Tuning a minibinder against an ABC transporter ATPase

The target is an ABC transporter ATPase from Pseudomonadota, or possibly one domain of it. The binding site spans several strands and their adjoining loops, mixing hydrophobic and polar side chains with a number of arginines.

Target sequence: MGMRLLVPALLLFTALPACADECGALADRIAAATGATVTSGRSDFANLEAGPDTGLTLACGPLTSTGVQFKGKEPPERFYALLGKAGAVVTGADPAAIEAAGRQARDAASRLRHSSVDLPGLRIVCSVTDSAERGALTLCAAIQRDDRT

Starting binder sequence: RRRRRRRIRALIFYFDEENDVYYLIYYVEYEDDDDTTTEKVEKVYKPTEESFDEIDEIILEFFDDVF

Structure prediction before any mutation:
């Protein structure tokens, strides 16, 4: 008598993460959606690493925006996919629609320096610079629009 | 005599179609030997060549400072 079935007393140390501020929570969701790593942040912005020549940003305020930056003349396909994924987190819009708008805005910005494309509830903005001193840079951002009237 | 280091830490850039202006909002970190302070800068630009030149330089500085 006396073989006792060991019921493992599983000590579930469930430390729920402290509720981050809204900006920090958004940055974590962007990191999860994109595979990028949060490298710095405050209550009103975050920067994320997304590759050797590619960065992601989040800016929080009355209008929250997320951006992708690429150092080089021609952004790779991944650049637009990152914009779509990060933009969908911030805005709730379809990532494929954001990606297409980013391509459209970037194409126009390559001639005009800056361009934007509007979607329901957001604006996609791209800037293309080609500095002889600093080289080429593309920045695209997905920006919430105030659709309250 | 101390010299402050200036680094742009975050940048928001968008076009306001209703008012035909570009908004540039960025956060500047100033660092010296003893402290670090952060200032929010808000700029509004008409879409002119001079404005685009300034916007481009700030965006390039931002990228170099952060990435």
């Amino acid at each position: 008598m006396g073989m006792r079935l060991l019921v493992p007393a599983l000590l579930l140390f469930t430390a729920l993460p402290a509720c981050a501020d809204e900006c920090g929570a958004l940055a974590d969701r962007i990191a999860a959606a994109t595979g990028a790593t949060v490298t710095s942040g405050r209550s009103d912005f975050a920067n994320l690493e997304a590759g050797p020549d590619t960065g992601l940003t989040l800016a929080c305020g009355p209008l929250t925006s997320t951006g992708v930056q690429f150092k080089g003349k021609e952004p790779p396909e991944r650049f637009y996919a990152l914009l779509g994924k990060a933009g969908a987190v911030v805005t709730g819009a379809d990532p494929a629609a954001i990606e297409a708008a980013g391509r459209q805005a970037r194409d126009a910005a390559s001639r005009l320096r800056h361009s934007s494309v509007d979607l329901p509830g957001l604006r996609i903005v791209c800037s293309v610079t080609d500095s002889a001193e600093r080289g080429a840079l593309t920045l695209c951002a997905a920006i919430q629009r105030d659709d309250r009237t | 005599r101390r010299r402050r280091r200036r680094r742009i830490r975050a940048l928001i850039f968008y076009f306001d179609e209703e008012n035909d202006v570009y908004y540039l909002i960025y956060y500047v970190e100033y660092e010296d030997d003893d402290d670090t302070t952060t200032e929010k800068v808000e700029k509004v630009y008409k879409p002119t060549e001079e404005s685009f030149d300034e916007i481009d330089e700030i965006i390039l500085e931002f990228f170099d400072d952060v990435f």

The 67-residue binder has three strands and a helix. Its first strand runs past target F45, H114 and R123, while its helix reaches target R113, R134 and Q69. All structures and outcomes here are model predictions, not experimental results. Each candidate is built from and compared with the template, meaning the best design so far, and substitutions always refer to the binder.

1. F15Q and E17W leave predicted affinity about the same. Position 15, in the first strand, hydrogen-bonds to target R123 through the backbone, which glutamine can do as readily as phenylalanine. In the following loop, E17 has a salt bridge to target R123 but sits near the like-charged D118. Tryptophan instead rests against target S116 and D118, so losing both an attraction and a repulsion may even out. The template stays.

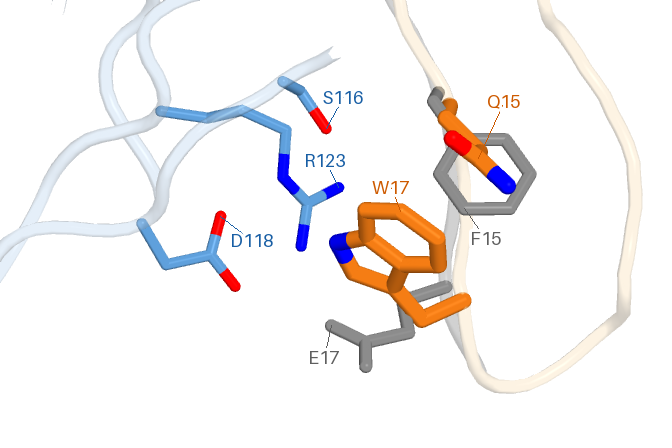
E17W and F15Q near target S116, D118 and R123, with old side chains in gray, new ones in orange and target residues in blue. The close-ups each come from a single predicted structure, whose polar contacts are dashed; the discussion ignores those that don't recur across predictions.

2. Y14E with F67L brings a large predicted gain. In the first strand, glutamate keeps the tyrosine's contact with target I143 and adds a salt bridge to R123. At the binder's C-terminus, leucine lies against target D53, T54 and Q69, where phenylalanine met G55 and T57. The new charge pair, a better terminal fit or both could be responsible. This candidate becomes the template.

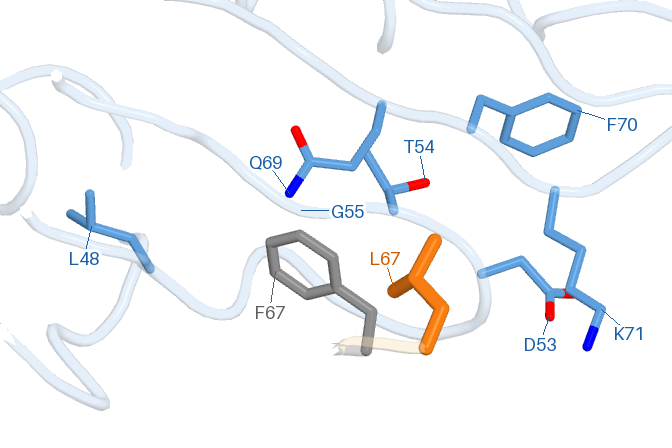
F67L among target D53, T54, G55, Q69 and K71.

3. The candidate carrying R9S and Y22S is expected to be a much weaker binder. In the first strand, S9 makes a backbone hydrogen bond to target N47 but lacks the arginine's packing against F45. In the second, S22 loses the tyrosine's hydrogen bond and packing with target H114. Serine is probably too short for these roles, and the salt bridge from binder E14 to target R123 also disappears. Neither substitution is kept.

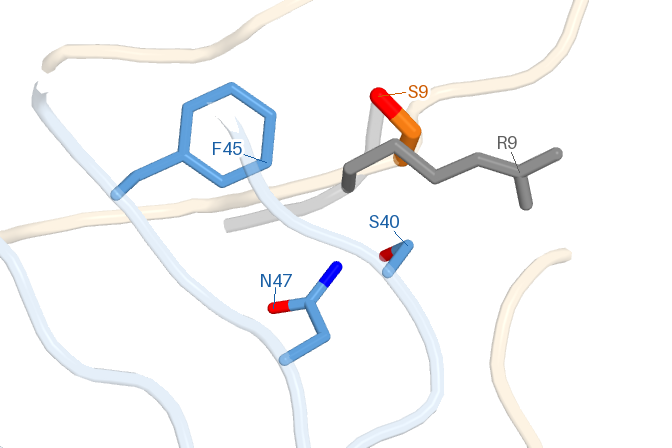
R9S beside target S40, F45 and N47.

4. With F13L and F63Y, predicted affinity decreases sharply. First-strand F13 touches target H114, V125 and S127, whereas leucine reaches only H114. On the helix, tyrosine keeps target K71 and L137 but trades Q69, F70 and L139 for R134. Its added hydroxyl may suit that partly hydrophobic patch poorly, though the two effects cannot be separated here. The template is unchanged.

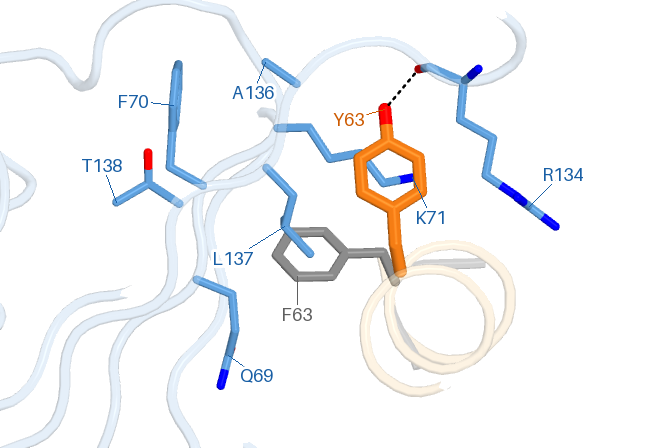
F63Y with target Q69, F70, K71, R134 and L137.

5. Combining V41I and F52L outperforms the template in silico. Position 41, in the third strand, has no consistent target contact either way, and on the helix leucine meets target R113 and H114 just as phenylalanine does. Elsewhere, binder T36 gains a backbone hydrogen bond to target R42, and binder F13 loses target V125. The contacts offer no clear explanation. Both substitutions carry forward.

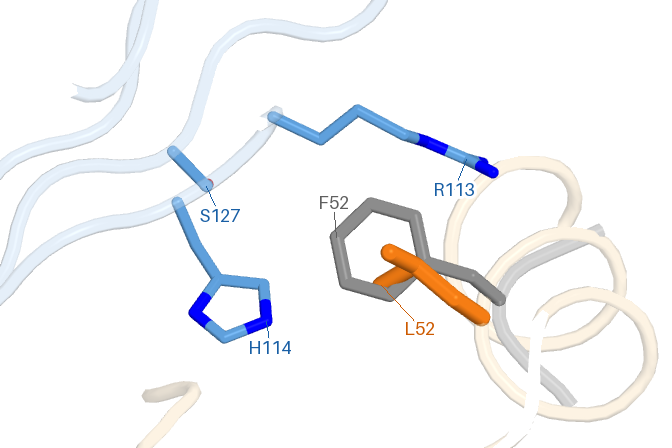
F52L next to target R113, H114 and S127.

6. L11I and F13L, both in the first strand, produce a large predicted loss. Isoleucine settles against target L139, which L11 only grazes. Leucine at 13 gives up the ring's packing with target H114 and S127, leaving only glancing contacts. Reshaping two nearby side chains at once may disturb how this strand sits, but neither can be blamed alone. The pair is dropped.

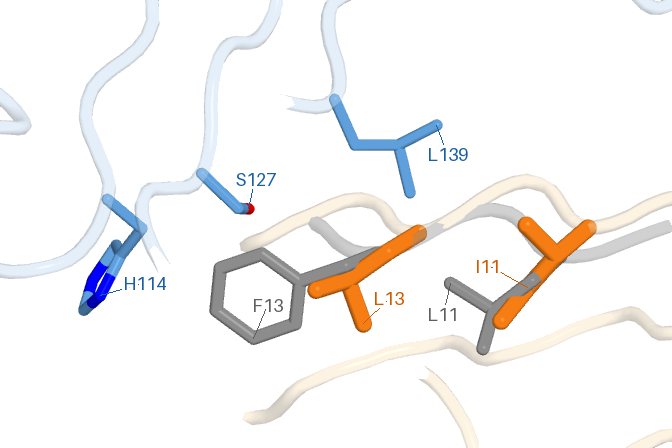
F13L and L11I near target H114, S127 and L139.

7. A candidate with D16Y and E49S underperforms by a wide margin in silico. Before and after, first-strand position 16 only brushes target R123, and helix position 49 only brushes target R113, so direct contacts explain little. Each substitution removes a negative charge near an arginine, which might weaken longer-range attraction. The template stands.

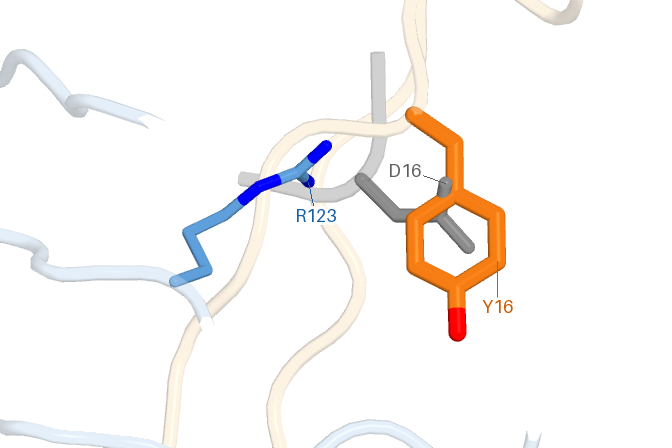
D16Y beside target R123.

8. Predicted affinity increases with L11I and K40I. Position 11 remains at the fringe of target L139. In the third strand, K40 hardly reaches target D44, while isoleucine packs against both D44 and P62. A branched hydrophobic side chain plausibly suits the proline ring, although its contribution is not isolated. Binder I12 also picks up target A59 and L63. Both substitutions join the template.

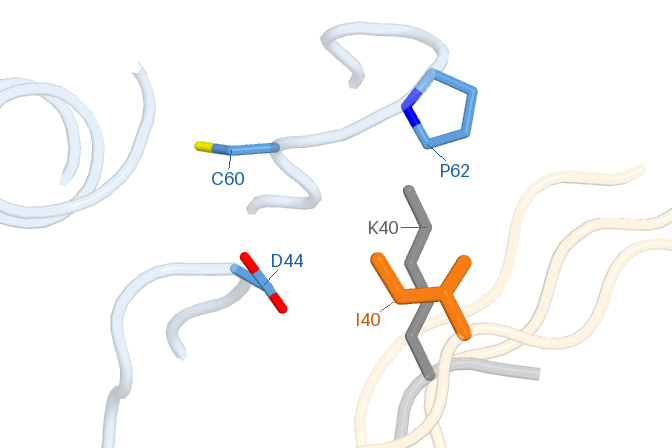
K40I with target D44, C60 and P62.

9. F15E plus F62S is expected to give a weaker binder. Glutamate preserves the backbone hydrogen bond to target R123 but loses the ring's contact with H114. On the helix, F62 covers target T57, Q69 and L139, whereas serine only hydrogen-bonds to Q69. Polar bonding may not repay the loss of so much buried surface. The candidate is set aside.

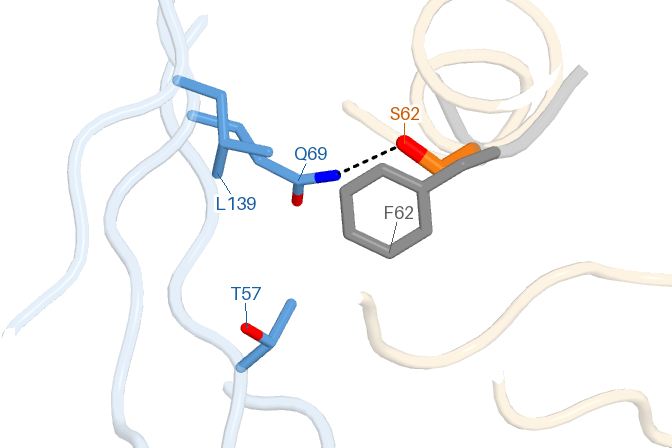
F62S near target T57, Q69 and L139.

10. R9I and T38L lead to a steep decrease in predicted affinity. I9 retains the arginine's contacts with target F45 and N47. In the third strand, L38 still touches target F45 but has no hydroxyl to replace the threonine's hydrogen bond to R42. That loss may matter, as may those of binder Y27 with target C60 and binder E17 with target R123, but the cause is uncertain. Neither substitution is adopted.

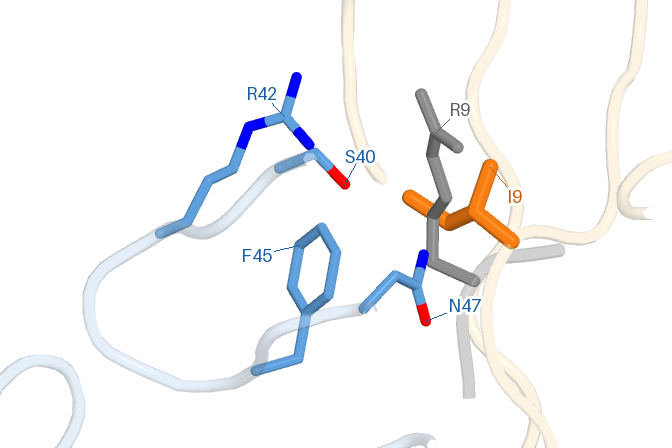
R9I among target S40, R42, F45 and N47.

11. R3N with L60I performs about as well as the template in silico, and does not replace it. Position 3, in the N-terminal loop, makes no lasting target contact in either form. On the helix, isoleucine keeps target T129, S131 and R134 while losing L137. The hydrogen bond from binder T38 to target R42 also goes, suggesting that its loss alone does not explain candidate 10.

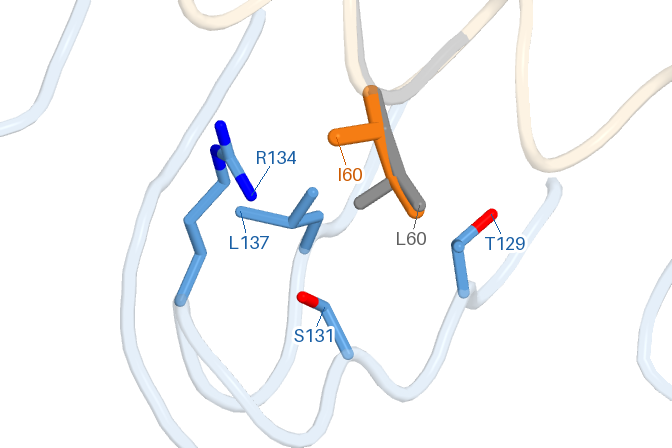
L60I beside target T129, S131, R134 and L137.

12. Pairing E42K with L60I yields no clear predicted gain or loss. Lysine in the third strand leans on target P62, which the glutamate only skims, and I60 again lets go of target L137. The charge reversal may be tolerated because proline has no charge to respond to it. The template is retained.

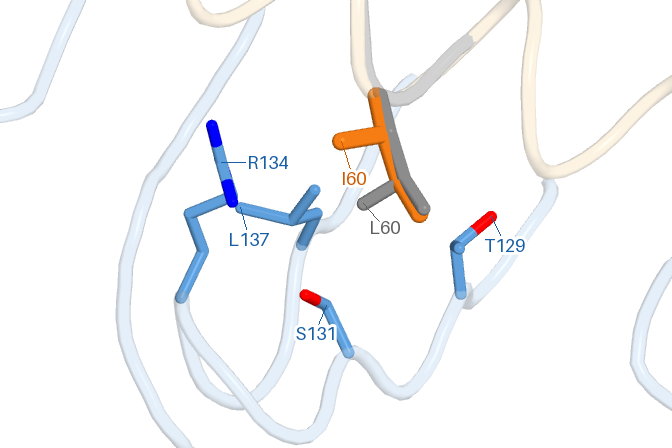
L60I with target T129, S131, R134 and L137 around it.

13. Predicted affinity holds roughly steady with T36V and E42K, so neither is kept. K42 again meets target P62. Also in the third strand, valine stays against target R42 but without the backbone hydrogen bond seen with threonine. The two side chains are similar in shape, which may be enough here.

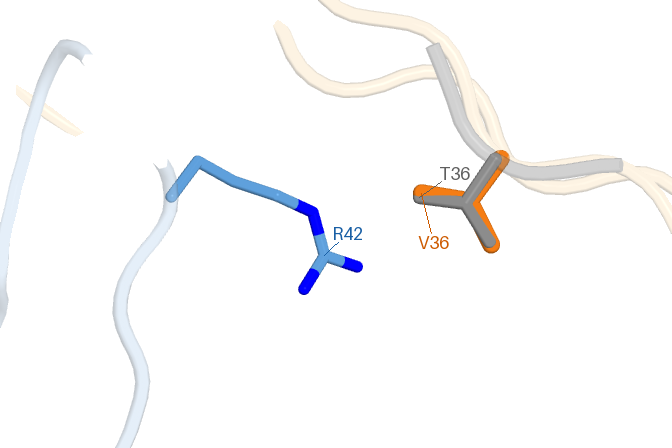
T36V next to target R42.

14. F13L and D35G are expected to leave binding strength much as it is. Leucine keeps target H114 and loses S127, while third-strand position 35 has no stable target contact before or after. The ring at 13 thus seems dispensable in this setting, and the losses in candidates 4 and 6 may depend on the accompanying substitution or the earlier templates. Nothing carries forward.

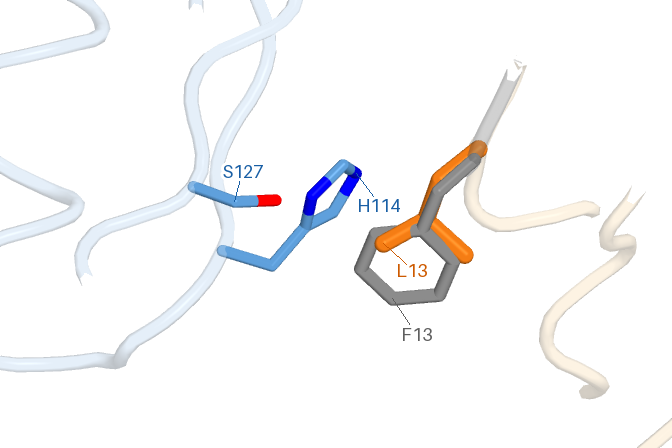
F13L near target H114 and S127.

15. T36V and L60I together roughly match the template in silico, and it stays in place. As before, they give up the backbone hydrogen bond to target R42 and the contact with L137. The salt bridge between binder E17 and target R123 is lost too, which, as in candidate 1, suggests it is not essential.

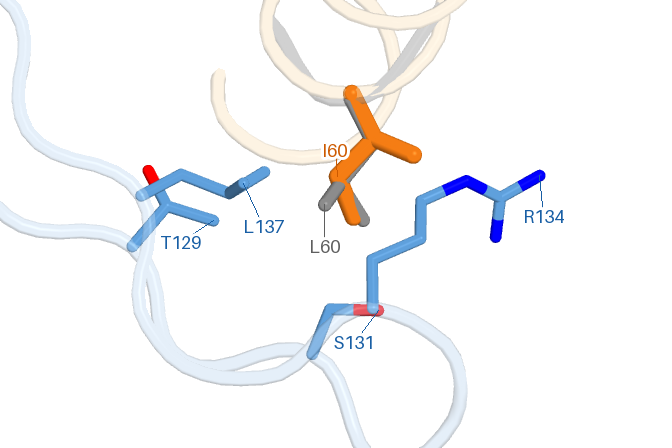
L60I facing target T129, S131, R134 and L137.

16. With R3N and T36V, predicted affinity again changes little. Position 3 remains disengaged, V36 now only grazes target R42, and binder T38 loses its hydrogen bond to that arginine. A close hold on R42 appears to be optional. The template remains the same.

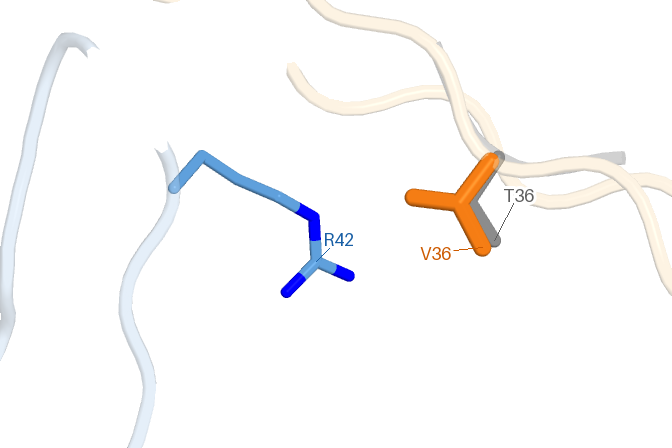
T36V alongside target R42.

17. D64R and L67N cause a large predicted loss. On the helix, D64 forms a salt bridge with target R134, while arginine makes no lasting contact, plausibly because like charges repel. Terminal L67 lies against target D53, T54, Q69 and K71, but the polar asparagine only brushes target E49 and K71. Either change could account for the result, and both are discarded.

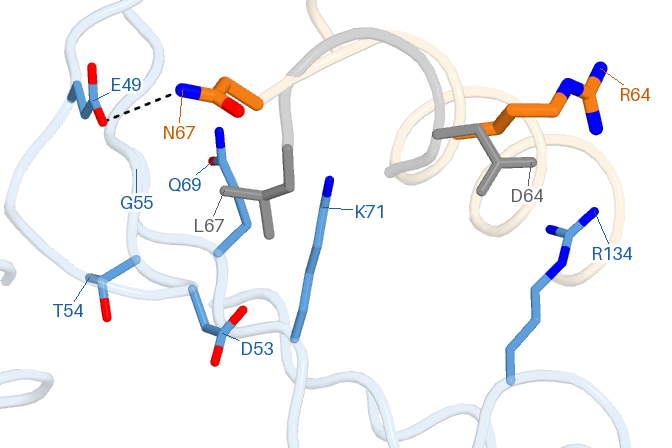
L67N and D64R with target E49, D53, T54, Q69, K71 and R134.

The best design is candidate 8, which carries L11I, Y14E, K40I, V41I, F52L and F67L. It far outperforms the starting binder in silico, and its interface is modelled with confidence.

Final binder sequence: RRRRRRRIRAIIFEFDEENDVYYLIYYVEYEDDDDTTTEIIEKVYKPTEESLDEIDEIILEFFDDVL

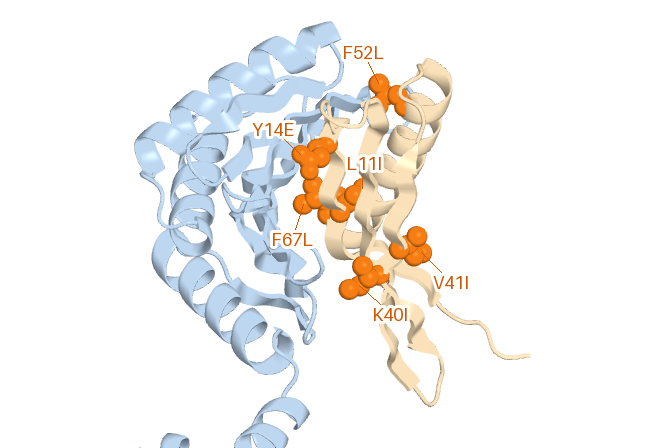
The final complex, with the target in pale blue, the binder in pale orange and side chains that differ from the start as orange spheres.

Against this target, the predictions favor acidic side chains facing the arginines. Binder E14 pairs with target R123 and R145, binder E49, D53 and D56 with target R113, and binder D64 with target R134. They also favor substantial nonpolar surface: binder F62 and F63 over target Q69 and L139, binder L67 near target T54, binder I40 on target P62, and binder F15, Y22 and L52 around target H114. Because substitutions come in pairs and some positions are never varied, these individual preferences are inferences.

Binder positions 3, 17, 35, 36, 42 and 60 appear to tolerate the substitutions tried, while leucine at 13 depends on context. The predictions argue against swapping interface aromatics for serine, removing or reversing the negative charges at 16, 49 and 64, and making positions 63 and 67 more polar. They also support keeping binder R9, since both candidates that replace it show large predicted losses.